# An antibody Fv against a Tenacibaculum lipocalin-like domain-containing protein

The target sequence: MKRVIILLFLMLGTTSLSYSQELKTLVSGKWFVDSMKIGDEKFEFSDGKNWLELSPDGRYQVMMSNKEESGTWKLIAGAKELEFDNESFEENLKIEKITETMLLVSARNKETIYTMWLKK

The starting Fv, with heavy (HC) and light (LC) chains each numbered sequentially: VH: QVHLVQSGAEVKEPGSSVTVSCKASGGTLDNLVISWVRQAPGQGLEWMGGIDTDSGTATSAQRFQGRVTFTADESTTTVYMDLSSLRSDDTAVYYCARSIANLILKRLREHFFVFLSWGQGTLVTVSS VL: EIVMTQSPATLSLSSGERATLSCRASRSINSRVAWYQQKPGQAPRLLIYDASVRATGFSARFAGSGSGTEFTLTISSLQSEDSAIYYCQQYYDTGPLTFGQGTKVEIK

Predicted complex (target, then binder):
């Protein structure tokens, strides 16, 4: 009884960590902003000057509109969200879609949905 | 689409002040970022500054600092430009124009100063 | 401040001809250029941003190109409704934002 309970607990914990590590591996890296949608208005960013780098060690760097910032990030795997230190981002970024080459994230501000397409 | 409607034409004396209003309607109004651009008769376009109504932050071009004030009334979705100490070379059509802010990166909140919507313009004539 | 210099000042062409408008920045601004069309008695209207991305409502006859300091607006087959003044604008540096002096396009 005790050994079965411990094994079941370890299996559930191991499954959550494996999912979280797989998603973190996929999210980590340098992502270039391709386009952004603000409500119904879409904007393209083609010059390679806007990017977000997510290091596996929990650091990030970002370049946007000739301004740069750095800080810490973490993955909230169960919610599929990226959390940044509060000074850098207003809300968590929700991961809407991710592949090895594409990352689609969104955030809400008031009634407006902001969506950002990034590529590697 | 956001639509911008400005207050009517004004005739002013030198040394006085003018207030031009810009009312926004339609589209997404949550993050209203308004710039003011003027055009003297037969001349080009000159950016004066603007206001981000979400943050309340106003910016003016250096040549207008001390003379121009931008304010907003969110309850009416209206932005105001106040220009003081008027002189004859302030005679121009004054446009409000909407841009956007990148809010996903709030600490890197940058205004994308591409003017997507323009008001109809307000002629301000300063008699000489 | 970044100076935007447009040429020519006036471009007089026949209907169906190709118009080429130039805009030069006093320093590199990457692709942070917008173009506006202004018809007589009207407000400016966004035509192109990010040097080459066409705004909604303009035909493929309008094309923008360039990066760094040299930018071009091309109208591939002029029509009578294209008579207007065209302004370039940089949005690389906000202290201040600046426009070119304009190029007037006329149909003969």
């Amino acid at each position: 009884m005790k050994r079965v309970i411990i094994l079941l607990f370890l299996m559930l914990g191991t499954t959550s960590l494996s999912y979280s590590q797989e998603l973190k591996t996929l999210v980590s890296g340098k992502w270039f902003v391709d386009s952004m949608k603000i409500g119904d208005e879409k904007f393209e960013f083609s010059d390679g000057k806007n990017w977000l780098e997510l290091s596996p060690d929990g650091r990030y760097q970002v370049m946007m509109s000739n301004k740069e910032e750095s800080g810490t990030w973490k993955l909230i795997a169960g919610a599929k969200e990226l959390e940044f230190d509060n000074e850098s981002f207003e809300e968590n970024l929700k991961i809407e879609k991710i592949t090895e080459t594409m990352l689609l994230v969104s955030a809400r501000n008031k009634e407006t949905i902001y969506t950002m397409w990034l590529k590697k | 689409q956001v639509h911008l409607v400005q207050s009517g034409a004004e005739v002013k004396e030198p040394g006085s002040s003018v207030t031009v209003s810009c009312k926004a309607s339609g589209g997404t109004l949550d993050n209203l970022v308004i710039s003011w651009v003027r055009q003297a008769p037969g001349q080009g376009l000159e950016w004066m500054g603007g206001i981000d109504t979400d943050s309340g932050t106003a910016t003016s071009a250096q040549r207008f600092q001390g003379r121009v004030t931008f304010t907003a009334d969110e309850s009416t979705t209206t932005v105001y430009m106040d220009l003081s100490s008027l002189r004859s070379d302030d005679t121009a059509v004054y446009y409000c124009a909407r841009s956007i802010a990148n809010l996903i990166l709030k600490r890197l909140r940058e205004h994308f100063f591409v003017f997507l919507s323009w008001g109809q313009g307000t002629l301000v004539t300063v008699s000489s | 401040e970044i100076v935007m210099t447009q040429s020519p000042a006036t471009l007089s062409l026949s209907s169906g001809e190709r118009a080429t408008l130039s805009c030069r920045a006093s320093r590199s601004i990457n692709s942070r250029v917008a173009w506006y069309q202004q018809k007589p008695g009207q407000a400016p209207r966004l035509l192109i941003y990010d040097a080459s991305v066409r705004a909604t409502g303009f035909s493929a006859r309008f094309a923008g190109s360039g990066s760094g300091t040299e930018f071009t607006l091309t109208i591939s087959s002029l029509q009578s409704e294209d008579s207007a003044i065209y302004y370039c604008q940089q949005y690389y540096d906000t202290g201040p934002l600046t426009f070119g002096q304009g190029t007037k396009v006329e149909i003969k």

All structures and effects described here come from computation, with none measured by experiment.

## The HC CDR3 loop and its neighbors

The combination HC L103T, HC I104L and HC H111I is expected to leave binding about as it is. HC T103 replaces packing against target N109 and Y114 with hydrogen bonds to them, while HC L104 covers target Y114 and M116 as isoleucine did. HC 111 has no stable contact either way, and LC R32 loses its salt bridge to target D47. Gains and losses may cancel. The starting design remains the incumbent, the best design so far.

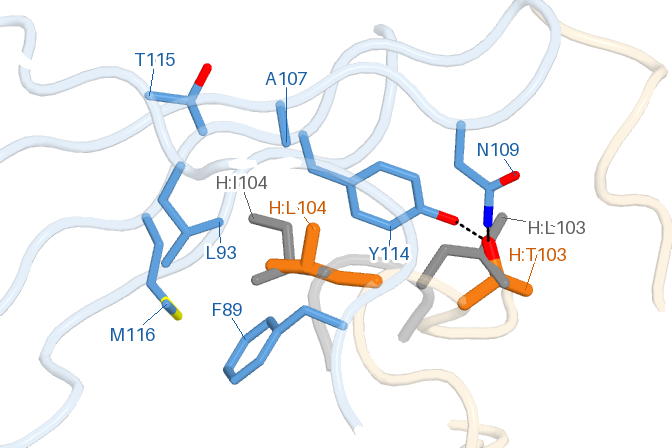
HC I104L and HC L103T near target N109, Y114 and M116, with old side chains in gray, new ones in orange and target residues in blue. Only one of the repeated predictions is pictured each time, with dashes for its possible hydrogen bonds; the discussion ignores those that don't recur across predictions.

Benchmarked against the incumbent, the LC Y92F variant ranks about equally for predicted binding. This CDR3 ring rests on target N66 with or without its hydroxyl, which therefore seems dispensable. Target D47 trades LC R32 for a hydrogen bond with LC S31, and some HC packing on target M64 and E90 disappears. The mutation is not kept.

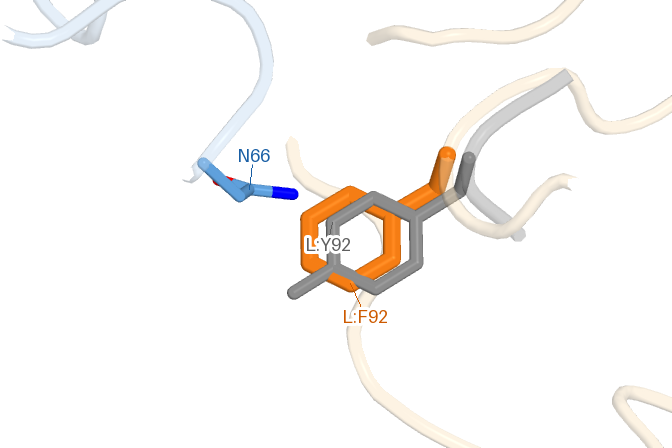
LC Y92F beside target N66.

Given HC D54E, HC L105E and HC E110D, the model would expect diminished binding. In the incumbent, HC D54 in CDR2 pairs with target K110, HC E110 pairs with target K67, and HC L105 lies against target V62, M64 and F89. The variant has no reliable pose, so its contacts are unknown. Placing a carboxylate on that hydrophobic patch is a plausible cost, but the mutations cannot be separated, and all are dropped.

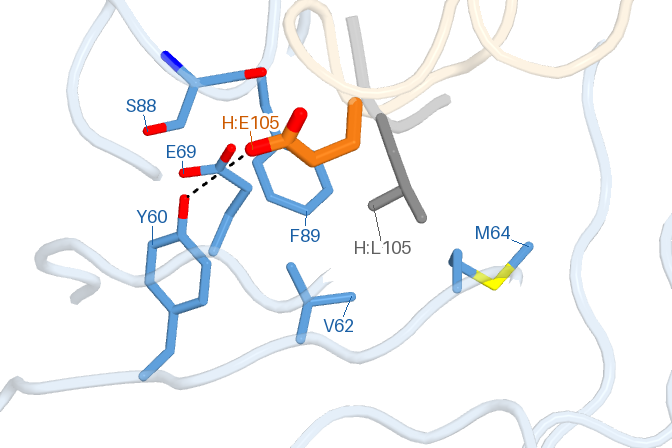
HC L105E near target V62, M64 and F89.

Together, HC R107K, LC R32F and LC Y92F are expected to leave binding roughly unchanged. HC 107 stays positive and moves its salt bridge from target E69 to E87. LC 32, in CDR1, gives up pairing with target D47 and lays its new ring on target S65 and N66, while LC F92 still contacts N66. These exchanges appear to balance, and the incumbent stands.

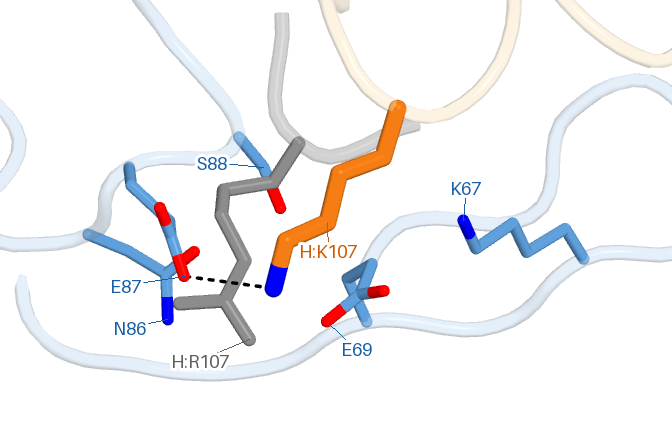
HC R107K near target E69, E87 and S88.

## The LC framework and HC CDR1

Compared with the incumbent, the LC Y49F variant ranks far higher for predicted binding. This framework tyrosine packs against target F43 and hydrogen-bonds to the backbone of target K42. Phenylalanine keeps only the packing, and the pose shifts. HC N31, HC L108 and HC R109 gain contacts with target K110, S65 and E90, respectively, while HC CDR1 loses contacts with target E111, T112 and Y114.

Removing the hydroxyl may free the Fv to settle more favorably, a reminder that a hydrogen bond need not be an asset. This variant becomes the incumbent.

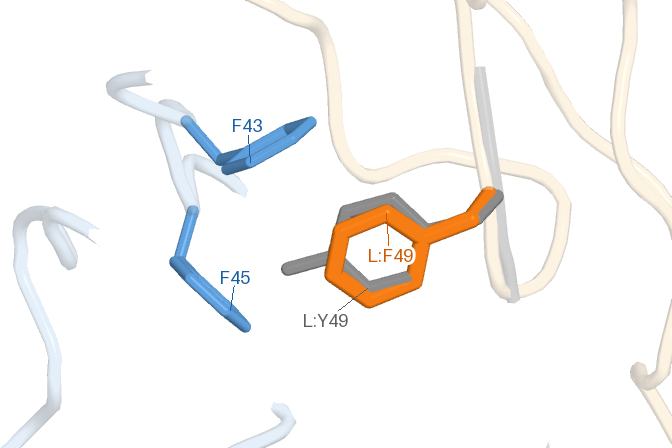
LC Y49F beside target F43 and F45, with the old binder superimposed on the new pose.

With HC T28S, the model would expect greatly diminished binding. Threonine and serine at this CDR1 position both merely graze target E111. Elsewhere, HC N31 loses its packing on target K110 and HC L108 its packing on target S65. The local contacts do not explain so large an effect from one methyl group. Threonine stays.

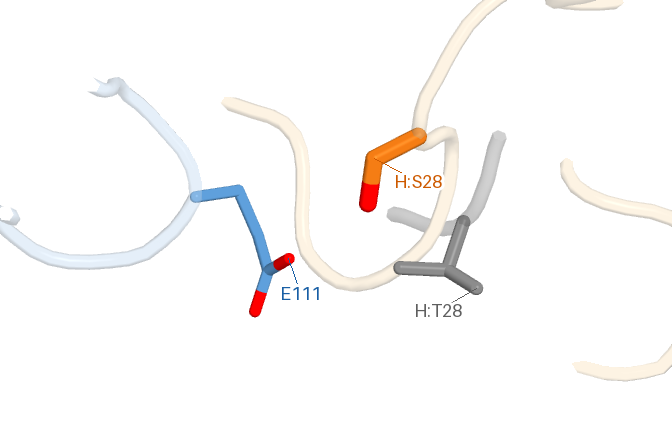
HC T28S near target E111, with the old binder superimposed on the new pose.

## The hydrophobic surfaces at target Y114 and F43

HC I104L, now on its own, is expected to improve binding. Isoleucine packs against target F89, Y114 and M116. Leucine contacts target A107 and Y114, and its backbone hydrogen-bonds to that of target E90. Moving the branch point away from the backbone may let the loop fit better. The earlier neutral result involved companion mutations and predates the pose shift, so context seems to matter. HC L104 is carried forward.

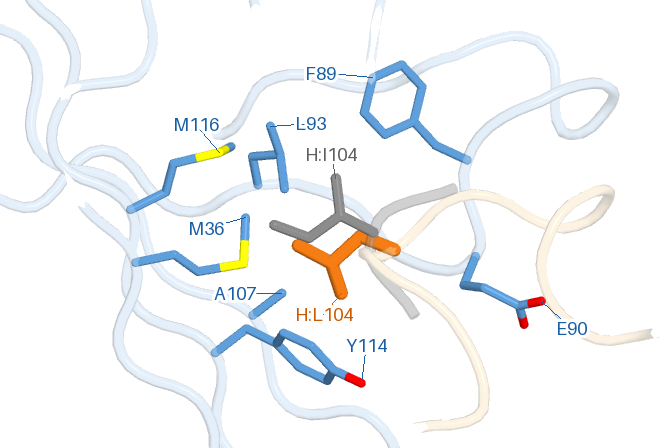
HC I104L among target F89, E90, A107, Y114 and M116.

Against the new incumbent, the LC A55G variant ranks lower for predicted binding. The alanine methyl in CDR2 sits on target F43, whereas glycine only brushes target K42 and F43. Losing this small hydrophobic contact, perhaps along with some backbone rigidity, probably accounts for the decline. Alanine is retained.

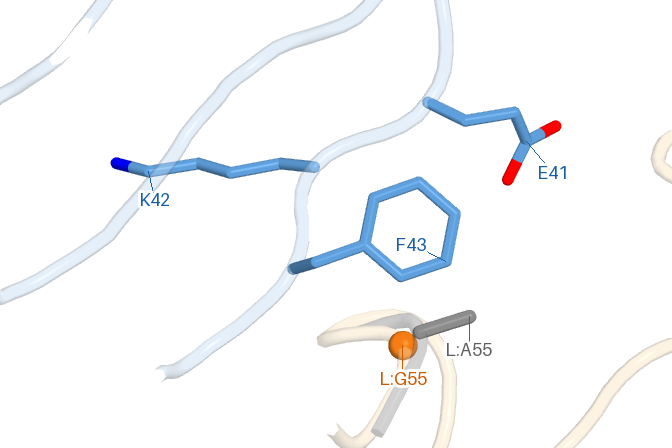
LC A55G beside target K42 and F43.

Given HC T28V, HC F112M and HC L116F, the model would expect much weaker binding. In the current incumbent HC T28 hydrogen-bonds to target E111, which valine cannot do. HC 112 loses a marginal contact with target S65, and HC 116 keeps target F43 but loses E41. LC L46 also leaves target F43, and LC R54 loses its salt bridge to target E44, despite some HC gains elsewhere. The larger ring may disturb the packing around target F43, though no mutation is isolated. The set is discarded.

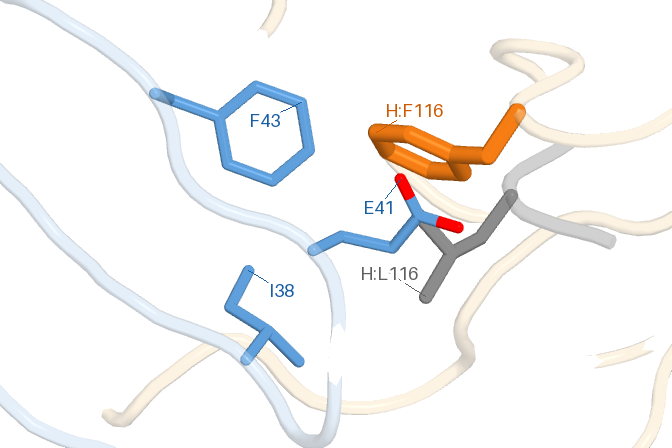
HC L116F near target I38, E41 and F43.

## HC CDR3 along target S65, N109 and K110

HC N102P, HC L103T and HC E110D together are expected to improve binding. HC P102 hardly engages the target, and the backbone hydrogen bond to target Y114 passes from HC N102 to HC A101. HC T103 exchanges packing on target M64 for a hydrogen bond to target S65 and a backbone bond to target N109. HC D110 pairs with target K110, where glutamate had no stable partner.

HC L104 now covers target F89 and M116 but releases A107 and E90, and HC L105 leaves target F89. Proline may stiffen the loop in a shape that suits the new polar contacts, but the credit belongs to the group, and all of it enters the incumbent.

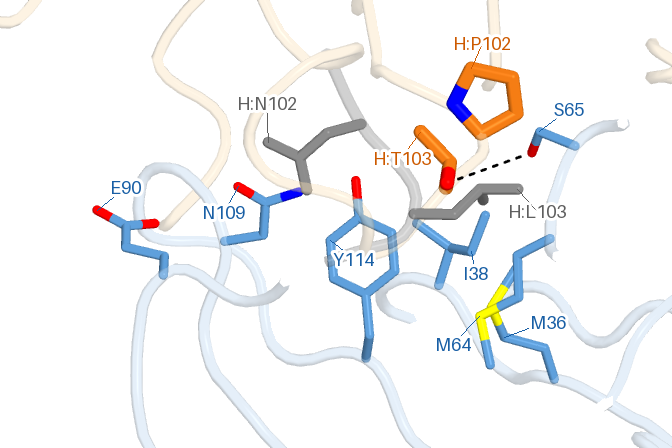
HC L103T and HC N102P near target M36, M64, S65, N109 and Y114.

Benchmarked against this incumbent, the HC R109H variant ranks about equally for predicted binding. Arginine lies along target E90, N109 and K110, with a salt bridge to E90 and a hydrogen bond to N109. The shorter, mostly neutral histidine keeps only the interactions with target N109, suggesting that the salt bridge adds little. Arginine remains.

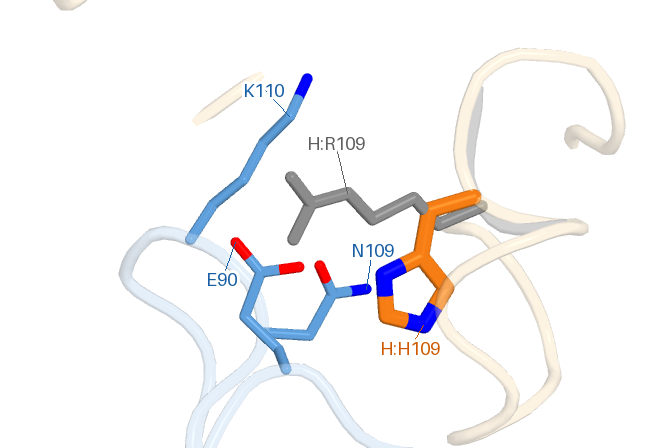
HC R109H near target E90, N109 and K110.

## LC CDR2 and the middle of HC CDR3

For LC A55W, the model would expect sharply diminished binding. Tryptophan contacts target K42 as well as F43, and HC D54 gains a salt bridge to target K110. However, HC Q1, HC R98 and HC T103 lose contacts with target D40, T112 and S65, respectively. The bulky indole may push the Fv out of register. Taken with the glycine result, this suggests that the site suits a small side chain, and alanine stays.

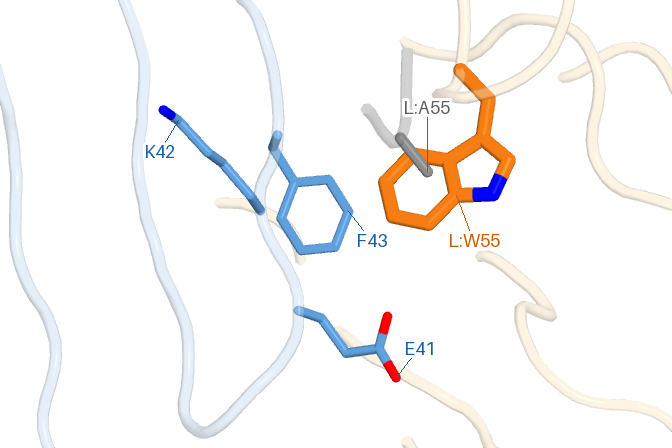
LC A55W beside target E41, K42 and F43.

The combination HC L105Y, LC D50E and LC R54F is expected to weaken binding greatly. Tyrosine keeps target M64 and S88, leaves K67, reaches V62 and hydrogen-bonds to E69. LC E50 loses the hydrogen bond that aspartate makes to target S65. LC F54 keeps its backbone bond to target E44 but cannot form the salt bridge. HC T103 also loses target S65, HC K106 loses target E87 and F89, and HC R107 sits close to the like-charged target K67. These polar costs may outweigh the new contacts, and none of the mutations is kept.

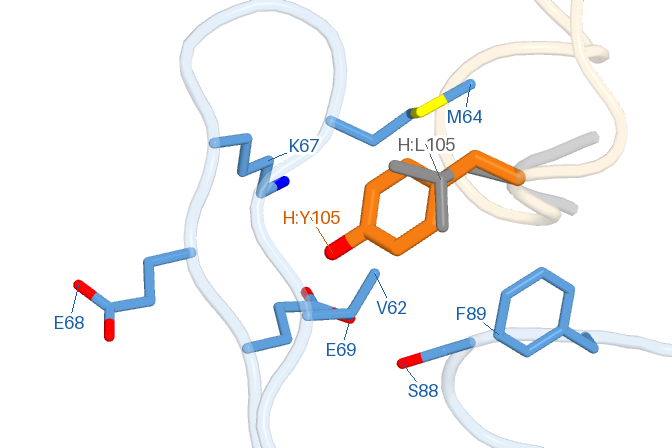
HC L105Y among target V62, M64, K67, E69 and S88.

Relative to the incumbent, the variant with HC I100R, HC L104F and HC R107S ranks far lower for predicted binding. HC R100 keeps target T112 but loses hydrophobic I38. HC F104 spreads farther, adding target M36, L93 and A107 among others. HC S107 hydrogen-bonds to target E69 but gives up the salt bridge and the contacts with target K67 and N86.

Despite new salt bridges elsewhere, HC R98, HC A101 and HC T103 lose their hydrogen bonds to the target. Broader packing at one position does not rescue this set, and the incumbent stands.

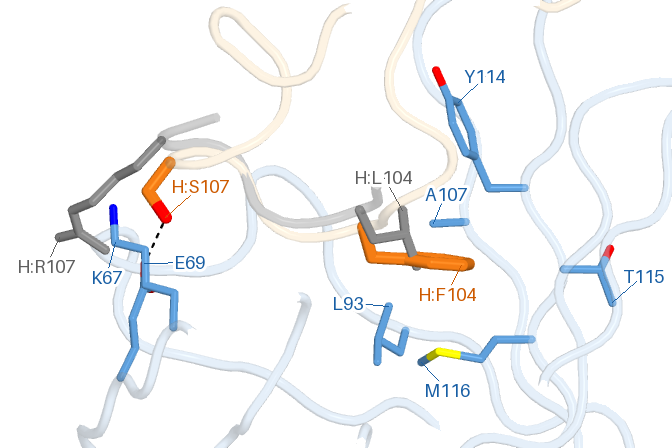
HC L104F and HC R107S near target K67, E69, L93, Y114 and M116.

Given HC L105I, the model would expect essentially unaltered binding. Leucine contacts target M64, K67 and S88, whereas isoleucine contacts V62 and M64. LC V53 also slips off target F43. The patch around target M64 seems to accept either aliphatic shape, and leucine is retained.

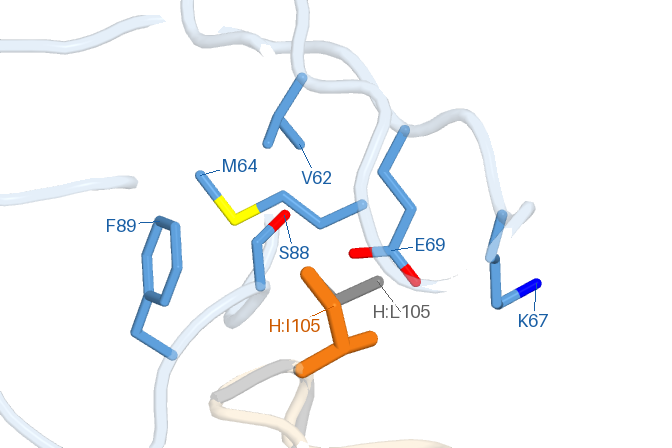
HC L105I near target V62, M64, K67 and S88.

HC T103Y, HC L104I and HC L108M together are expected to weaken binding. HC Y103 still hydrogen-bonds to target S65, and packs on it, but loses the backbone bond to target N109. HC I104 trades target F89 for L93, and HC M108 adds target M64 to its contact with K67. HC K106 loses its salt bridge to target E87. The decline fits the earlier preference for leucine at HC 104, although the other mutations may contribute. The set is dropped.

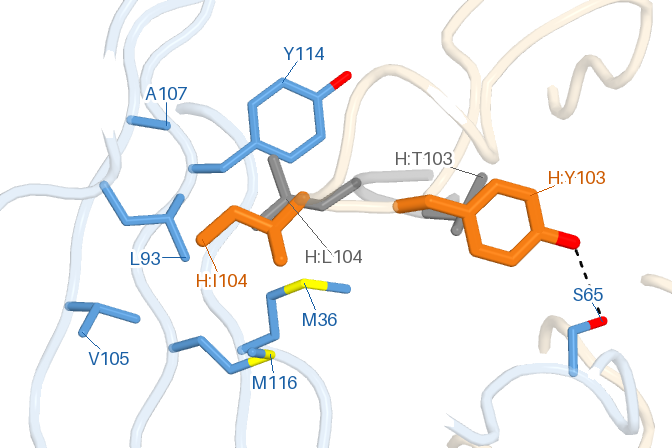
HC L104I and HC T103Y near target S65, L93, Y114 and M116.

Benchmarked against the incumbent, the LC S52R variant ranks far lower for predicted binding. Serine hydrogen-bonds to target D47. Arginine forms a salt bridge there but also brings its positive charge near target K49. Farther away, HC K106 loses target E87 and F89, and HC R107 loses target K67. Repulsion and added bulk may cost more than the ion pair returns, so serine stays.

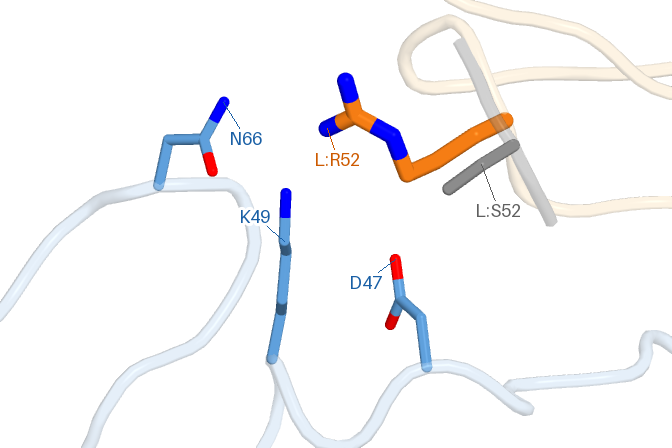
LC S52R beside target D47 and K49.

## What the target asks of a binder

The best design carries LC Y49F with HC N102P, HC L103T, HC I104L and HC E110D. It ranks far above the start for predicted binding, and its interface is modelled with confidence.

Its sequence: VH: QVHLVQSGAEVKEPGSSVTVSCKASGGTLDNLVISWVRQAPGQGLEWMGGIDTDSGTATSAQRFQGRVTFTADESTTTVYMDLSSLRSDDTAVYYCARSIAPTLLKRLRDHFFVFLSWGQGTLVTVSS VL: EIVMTQSPATLSLSSGERATLSCRASRSINSRVAWYQQKPGQAPRLLIFDASVRATGFSARFAGSGSGTEFTLTISSLQSEDSAIYYCQQYYDTGPLTFGQGTKVEIK

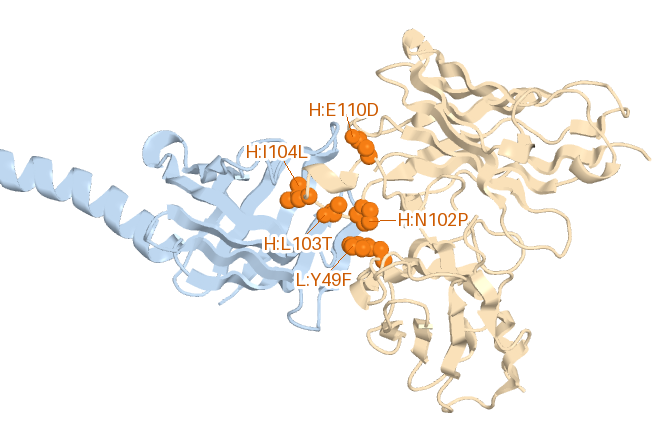
The final complex, with the target in pale blue, the binder in pale orange and side chains that differ from the start as orange spheres.

The predictions favor hydrophobic side chains of well-matched size. Target F43 is surrounded by LC L46, LC F49, LC V53, LC A55 and HC L116. Phenylalanine is strongly preferred to tyrosine at LC 49, where it finally also covers target M36, I38 and F45, and alanine is preferred at LC 55. Target F89, Y114 and M116 suit leucine at HC 104, while target M64 accepts leucine or isoleucine at HC 105.

Around these patches, the favored design uses short polar side chains: HC T103 and LC D50 at target S65, LC S52 at target D47, and HC D110 at target K110. Positive HC K106, HC R107 and LC R54 meet target E87, E69 and E44, respectively, although support for most of these polar residues comes only from combined mutations. The salt bridge from HC R109 to target E90 appears optional.

The predictions argue against glycine or tryptophan at LC 55, arginine at LC 52 next to target K49, and serine in place of HC T28. Less certainly, they discourage a charge at HC 105 and larger side chains at HC 104 or HC 116. A new contact seems worthwhile only when the rest of the interface can stay well seated.